# Fitting two helices to the surface of a bacterial DNA polymerase

How does a small protein grip a surface where aromatic rings and aliphatic side chains lie among charges and exposed backbone? It has to cover the greasy parts without stranding the polar groups, which give up water when a partner arrives. That was the problem posed by a site on a DNA-directed DNA polymerase from Betaproteobacteria.

The target sequence, possibly a single domain of the protein: MTQVVFFTGVVDRLGFVQRLLRKKYREGARVAVYGPAAVLSRLDNQLWTADPLEFLPHIRVRETTAPAPWLCEHTPIWLLDQPRPELGCDTAVNLGWDDVPALLGHTRLAEVIGLGDEERRAGRQRWRAYEAQGCTLQHLPQNA

The starting design, a minibinder of 64 residues: GLTPEEHAEYHRRFMWAYGVLRALRSGELVEPDDIAYPDRIAEILRALRRRLVAAGDEEVARLP

Predicted structure:
């Protein structure tokens, strides 16, 4: 069953996710990042425009067309608006997508919850859904 | 100087960026909007190559 961690009270969600992605990358994880299209677009831009020595390999997938096979094999971080099990991502990071069945298709799931009321409300609903499914749940409040 | 972990990390990033740039130039990757500007990839490659070659990475040094 999926192991779920909630990072809550996150002031700068995109900065937090970039740090989390760097950690996962160093660990050799393959990561799917889910969220609203506008959020994924901003994250994509920030990942590409970071200091060149801080750059993390990633692809934002917008189309239903499959990425080239070598890209699928060698890319550790994927920004996704639909599930793509062929990418073999063991870890998911959620920035506000509500498709619980798709999120639970991964071995590990990180929920990144900001300070907004709607983010917190939607996060609580997903927490209850994960709890009902018997997932392991951990809550890690953040201090900024 | 790079630690072994830093070297391995930079090497993986370099090889990925190198492969993407080659795929874009050969036409194998036909969706350029999925990849930010080719000039940015080239900038990343230059920065990583400098550090890797200085650390003695002969594989990177041999690539065109």

All structures and binding outcomes here came from computation, and none was measured. Each variant was made from the incumbent, the best design up to that point, and compared with it.

## The second helix and target Trp48

The first variant changed aspartate 34 to leucine in the binder's second helix. The aspartate only grazed target Trp48, Ile59, Arg60 and Arg62. The change improved predicted binding and was carried forward. Leucine settled against target Trp48, Ile59 and Leu71, while binder Glu31 gained contact with target Leu71 and a hydrogen bond to the backbone of Ala68. This nonpolar patch probably suited a hydrocarbon better than a carboxylate, which is costly to strip of water.

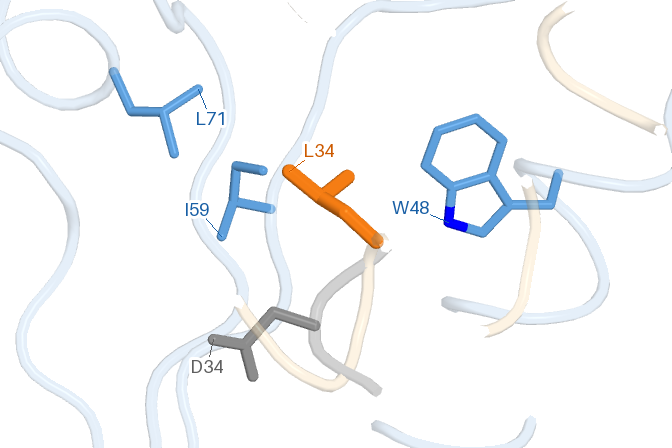
Aspartate 34 to leucine beside target Trp48, Ile59 and Leu71, with the old binder laid onto the new pose, the old side chain gray, the new one orange and target residues blue. Throughout, dashed lines are the polar contacts of just the one model drawn; a bond that most other predictions lack is treated as absent in the text.

Two changes on the same helix came together: tyrosine 37 to methionine and arginine 40 to asparagine. Both old residues touched target Trp48, and the arginine also met Thr49 and Pro52 and hydrogen-bonded to the backbone of Trp48, Thr49 and Ala50. The pair's computed affinity trailed the incumbent's. Methionine still reached Trp48, but asparagine made no lasting contact. The lost backbone bonds were a plausible cause, though neither change was tried alone.

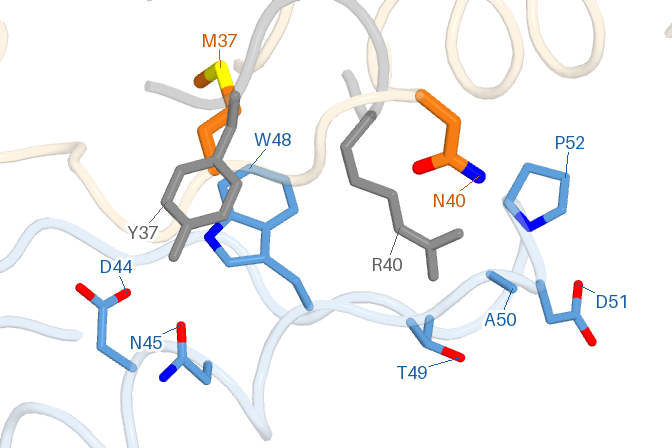
Tyrosine 37 to methionine and arginine 40 to asparagine, near target Trp48, Thr49, Ala50 and Pro52.

## The first helix, from target Tyr25 to Trp70

Changing glutamate 9 to lysine reversed a charge on the first helix, where the glutamate had touched target Tyr25 and formed a salt bridge with Arg26. Introducing it left modelled affinity about the same, and the incumbent stayed. Lysine kept the Tyr25 contact without the bridge, suggesting that this ion pair contributed little.

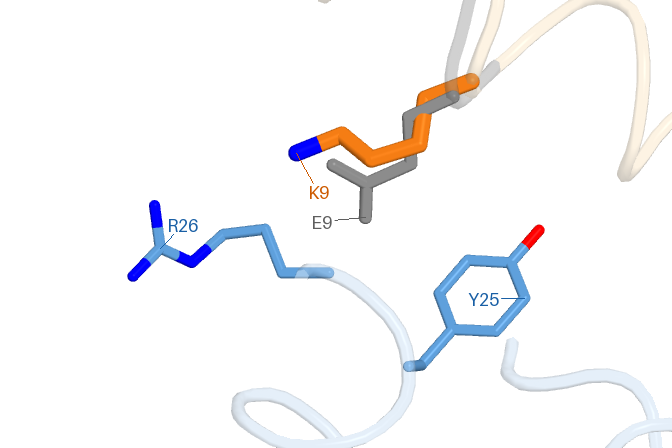
Glutamate 9 to lysine, with target Tyr25 and Arg26.

Next came tryptophan 16 to leucine. The indole lay among target Trp48, Phe55, Pro57, His58, Ile59, His74 and Thr75, and hydrogen-bonded to Thr75. The change greatly weakened predicted binding. Leucine reached target Pro57, Trp70, His74 and Thr75, but the hydrogen bond vanished and the binder shifted its pose. A smaller side chain apparently could not replace the broad ring and its polar NH.

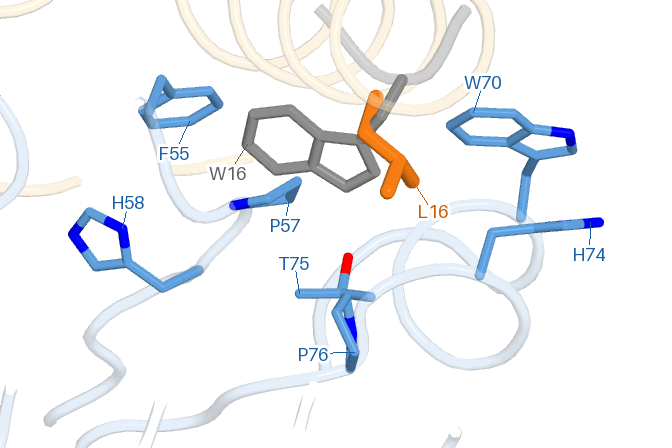
Tryptophan 16 to leucine, among target Phe55, Pro57, His58, Trp70, His74 and Thr75.

Farther along, a variant changed alanine 23 to arginine, where the methyl group had scarcely reached target Trp70. Its predicted affinity exceeded the incumbent's, and it took over. Arginine rested against Trp70, which binder Trp16 now touched as well. A long side chain ending in a flat cation can lie favorably on an indole, which may explain the gain.

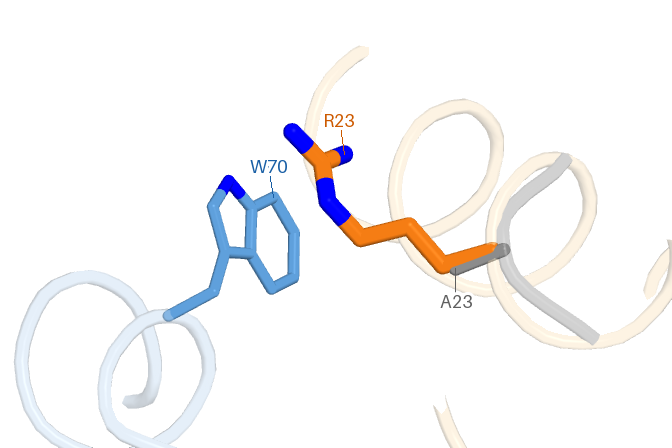
Alanine 23 to arginine, with target Trp70.

Arginine 13 to lysine was paired with isoleucine 44 to arginine on the second helix. The old arginine touched target Tyr25 and Pro57 and bonded to the backbone of Leu53 and Phe55, close to the like charges of Arg22 and Arg26. The isoleucine touched target Trp48, Pro52 and Phe55. Introducing both left computed affinity essentially unchanged, and neither was kept. Lysine preserved the backbone bonds, while the new arginine retained the isoleucine's partners and bonded to the backbone of Trp48. Each replacement seemed able to do its predecessor's job.

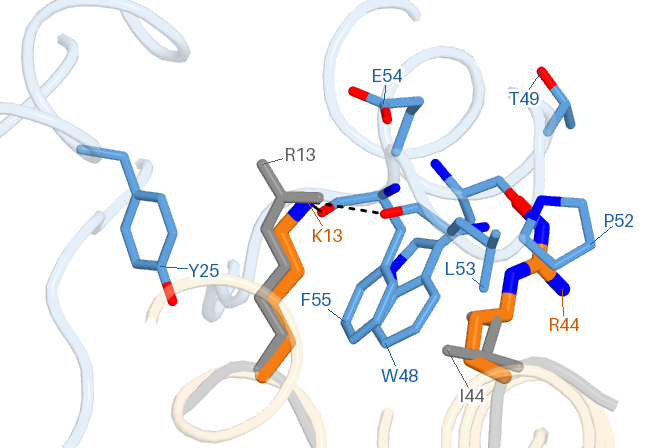
Arginine 13 to lysine and isoleucine 44 to arginine, near target Tyr25, Trp48, Pro52, Leu53 and Phe55.

Changing glutamate 9 to alanine trimmed the side chain that met target Tyr25 and paired with Arg26. It had no appreciable effect on predicted binding. Alanine only brushed Tyr25, another sign that the salt bridge was dispensable, although new contacts from binder Asp33 may have compensated.

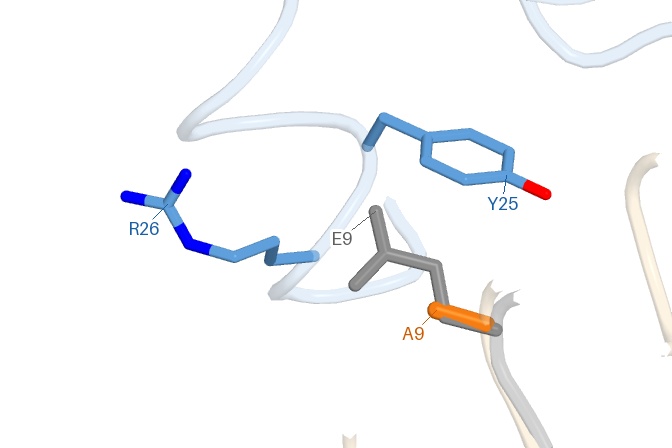
Glutamate 9 to alanine, with target Tyr25 and Arg26.

Glycine 19 to valine added a side chain where the binder had hardly touched target Trp70. The resulting modelled affinity roughly equalled the incumbent's, so glycine stayed. Valine reached Trp70 as binder Val20 lost it, perhaps just trading one contact for another.

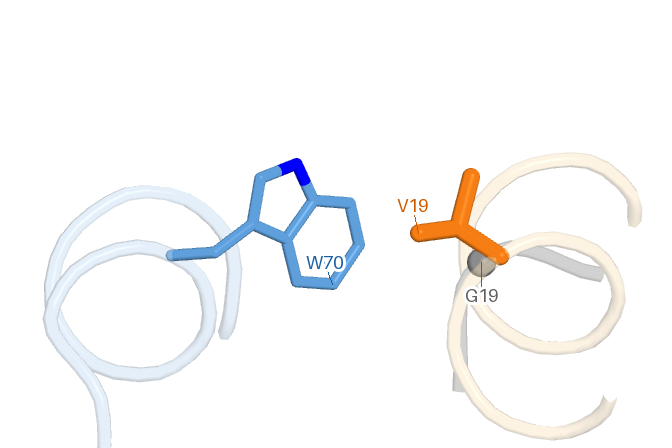
Glycine 19 to valine, with target Trp70.

## Polar neighbors and the connecting loop

One variant combined glutamate 9 to glutamine with tyrosine 37 to arginine. The glutamate touched target Tyr25 and bridged to Arg26, and the tyrosine leaned on target Trp48. Introducing the pair increased predicted affinity, and both changes entered the incumbent. Glutamine still touched Arg26, while arginine kept the Trp48 contact and added a salt bridge to target Asp44. Given the earlier indifference of position 9, the arginine was the likelier contributor, but no variant isolated it.

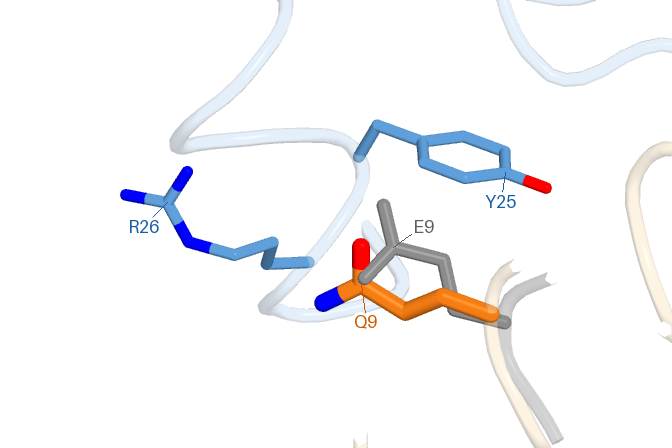
Glutamate 9 to glutamine, with target Tyr25 and Arg26.

In the loop between the binder's helices, leucine 29 to tryptophan replaced a residue that sat against target Leu71. The change weakened modelled binding. The indole merely skimmed target Thr65 through Ala68, and binder Glu31 lost its hydrogen bond to the Ala68 backbone. The ring was probably too bulky for the leucine's place.

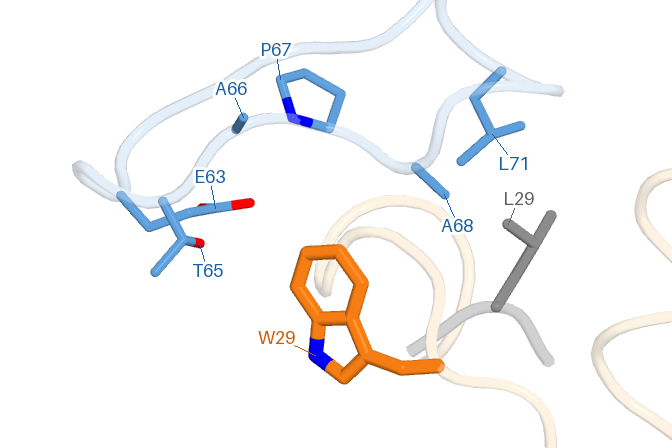
Leucine 29 to tryptophan, near target Thr65, Ala66, Pro67, Ala68 and Leu71.

Aspartate 33 to phenylalanine came with arginine 40 to isoleucine. The aspartate, though near the like charge of target Asp44, touched Ile59 and Arg60 and hydrogen-bonded to Trp48 and the Arg60 backbone. The arginine bonded to the backbone of target Trp48 and Ala50. Computed affinity fell short of the incumbent's. Phenylalanine found no stable partner, and isoleucine kept only a contact with Trp48. The pair appeared to sacrifice hydrogen bonds for little nonpolar contact in return.

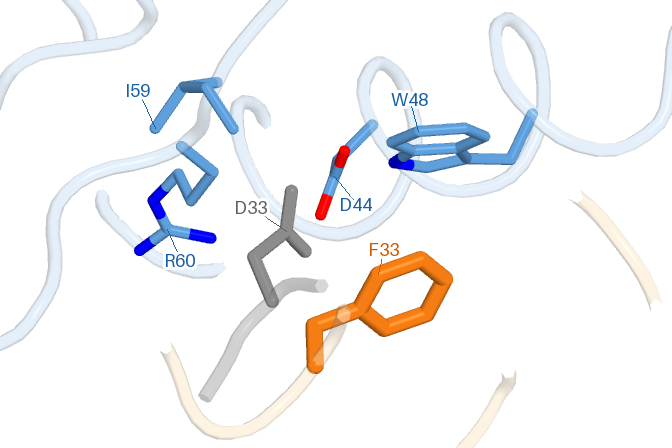
Aspartate 33 to phenylalanine, with target Asp44, Trp48, Ile59 and Arg60.

## Both helices, around target Trp70 and Pro52

Glycine 19 to serine revisited the position at the fringe of target Trp70. Introducing it left predicted affinity about where it was. Serine touched the ring, as valine had, so contact from here seemed worth little whether the side chain was polar or greasy.

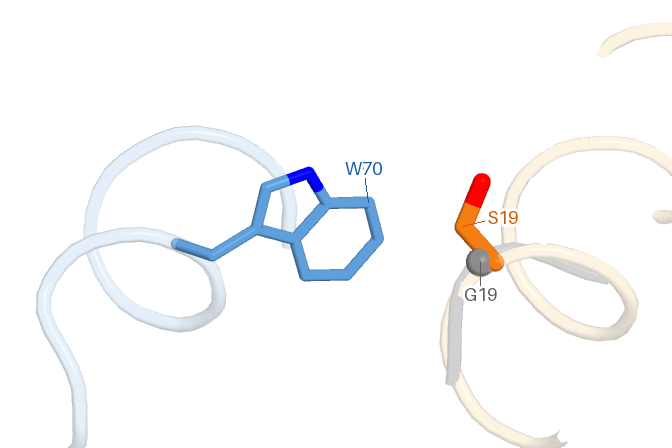
Glycine 19 to serine, with target Trp70.

Another variant changed arginine 13 to leucine and arginine 40 to tryptophan. Both arginines bonded to target backbone, the former at Leu53 and Phe55, the latter at Trp48 and Ala50. Together the changes weakened predicted binding. Leucine touched target Phe55 and Pro57 without hydrogen bonds. Tryptophan met target Trp48, Asp51 and Pro52, keeping the bond to Trp48 but not to Ala50. Binder Trp16 also lost contact with target Trp48, His58 and Thr75, so part of the cost may have been indirect.

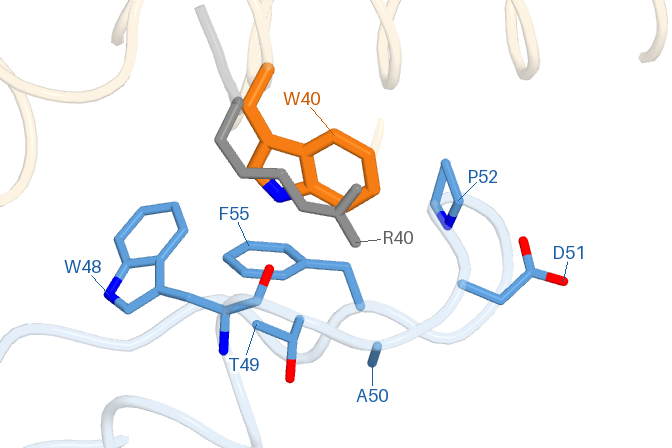
Arginine 40 to tryptophan, near target Trp48, Ala50, Asp51 and Pro52.

Arginine 23 to alanine was combined with alanine 47 to lysine. The old residues rested on target Trp70 and Pro52, respectively. The modelled affinity of this variant trailed the incumbent's. Lysine still touched Pro52, whereas alanine at 23 had no consistent contact. Losing the arginine's hold on Trp70 was the likely reason, consistent with the earlier single change there, though the lysine's share remained unknown.

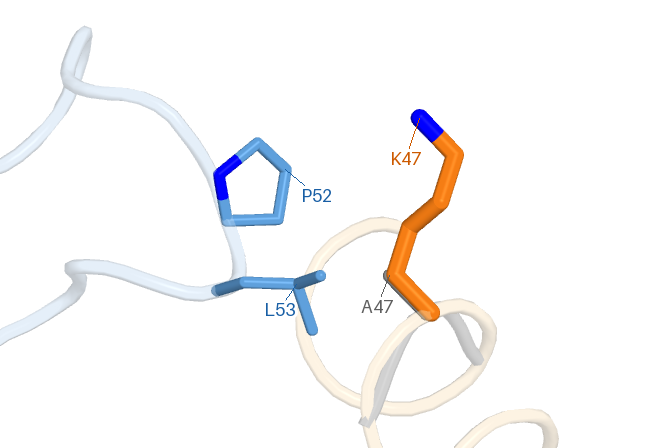
Alanine 47 to lysine, with target Pro52 and Leu53.

## Around target Leu53, Glu63 and Tyr25

Tyrosine 10 to valine shortened a first-helix residue that lay against target Leu53. Introducing it made no real difference to computed affinity. Valine fell out of contact, but binder Leu48 picked up Leu53, possibly offsetting the loss.

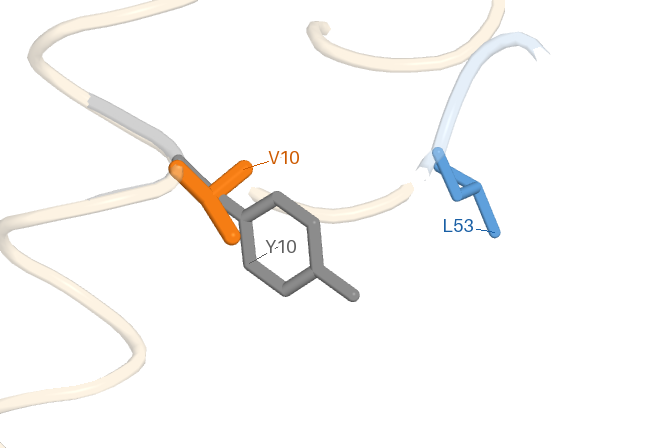
Tyrosine 10 to valine, with target Leu53.

At the start of the second helix, proline 32 to valine replaced a residue touching target Glu63. The change weakened predicted binding. Valine made no lasting contact, and neighboring binder Glu31 lost its hold on target Ile59, Leu71 and the Ala68 backbone. Proline's rigid ring may have kept this corner in shape.

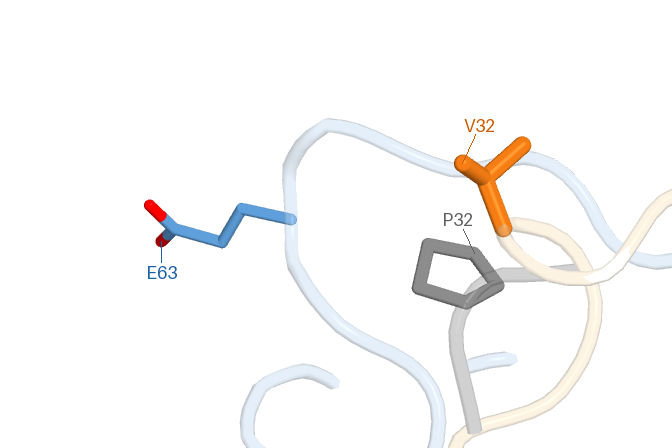
Proline 32 to valine, with target Glu63.

Arginine 12 to lysine altered a first-helix residue that leaned on target Tyr25 and hydrogen-bonded to its backbone. The expected affinity about matched the incumbent's. Lysine kept the contact without the bond, which suggested that the bond mattered little.

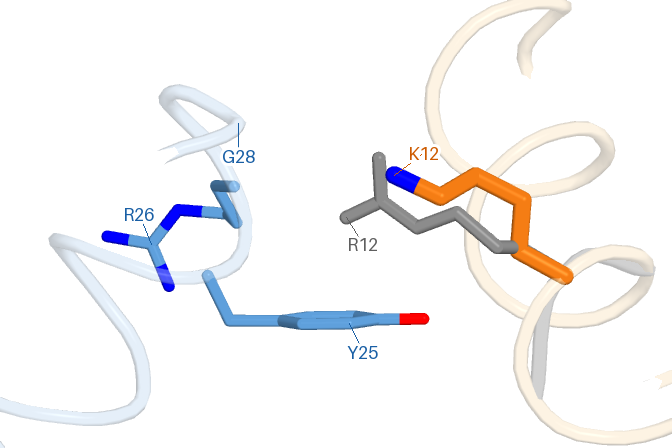
Arginine 12 to lysine, with target Tyr25, Arg26 and Gly28.

Arginine 13 to methionine was tried with isoleucine 44 to valine. The arginine touched target Tyr25 and Pro57 and bonded to the Leu53 and Phe55 backbone, while the isoleucine met target Trp48, Pro52 and Phe55. Introducing both left predicted affinity much the same, and the incumbent stayed. Methionine lay against target Tyr25, Leu53, Phe55 and Pro57, with its own backbone bonded to Tyr25, and valine retained Pro52 and Phe55. Broader contact may have made up for the arginine's hydrogen bonds.

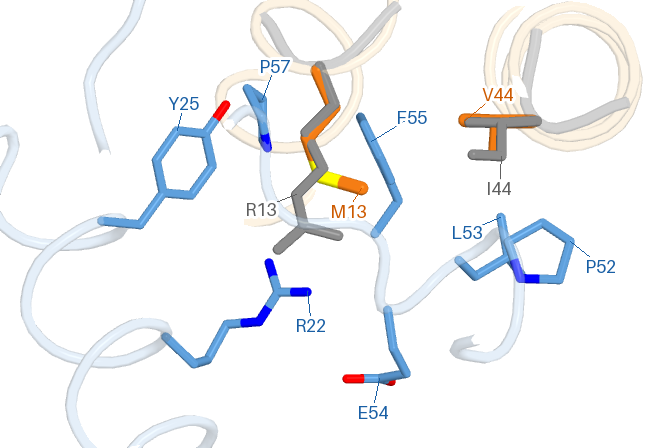
Arginine 13 to methionine and isoleucine 44 to valine, near target Tyr25, Pro52, Leu53, Phe55 and Pro57.

## The whole interface

The best design carried four changes: glutamate 9 to glutamine, alanine 23 to arginine, aspartate 34 to leucine and tyrosine 37 to arginine. Its predicted binding was far better than the starting design's, and its interface was modelled with confidence.

Its sequence: GLTPEEHAQYHRRFMWAYGVLRRLRSGELVEPDLIARPDRIAEILRALRRRLVAAGDEEVARLP

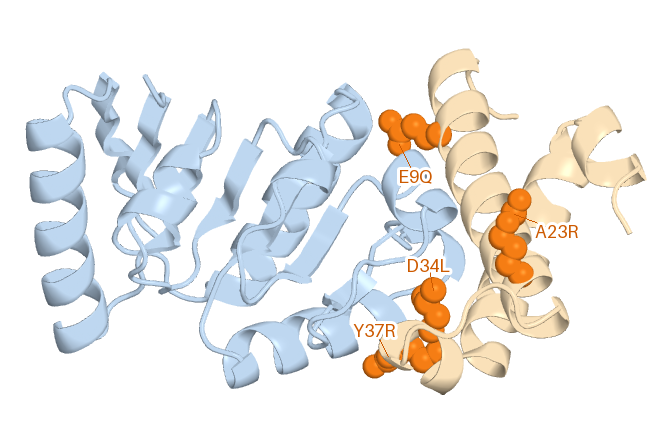
The final complex, with the target pale blue, the binder pale orange and side chains that differ from the start as orange spheres.

The predictions favored a binder that covered the target's nonpolar surface with well-fitted side chains: tryptophan at 16, leucine at 34 against target Trp48, Ile59 and Leu71, and arginine at 23 against target Trp70. They also favored arginine at 37, pairing with target Asp44, and at 40, bonding to target backbone, although the evidence for both came only from paired changes. Around the binder's loop, leucine at 29 and proline at 32 were preferred.

Binder positions 9, 10, 12 and 19 tolerated the replacements tried, and 13 and 44 accepted pairs that preserved most of their contacts. The things to avoid, by these predictions, were shrinking binder Trp16, putting a bulky ring at 29, removing the proline at 32, and trading the hydrogen-bonding side chains at 33 and 40 together for greasy ones. Added hydrophobicity helped most clearly where it replaced a charge that faced a nonpolar patch.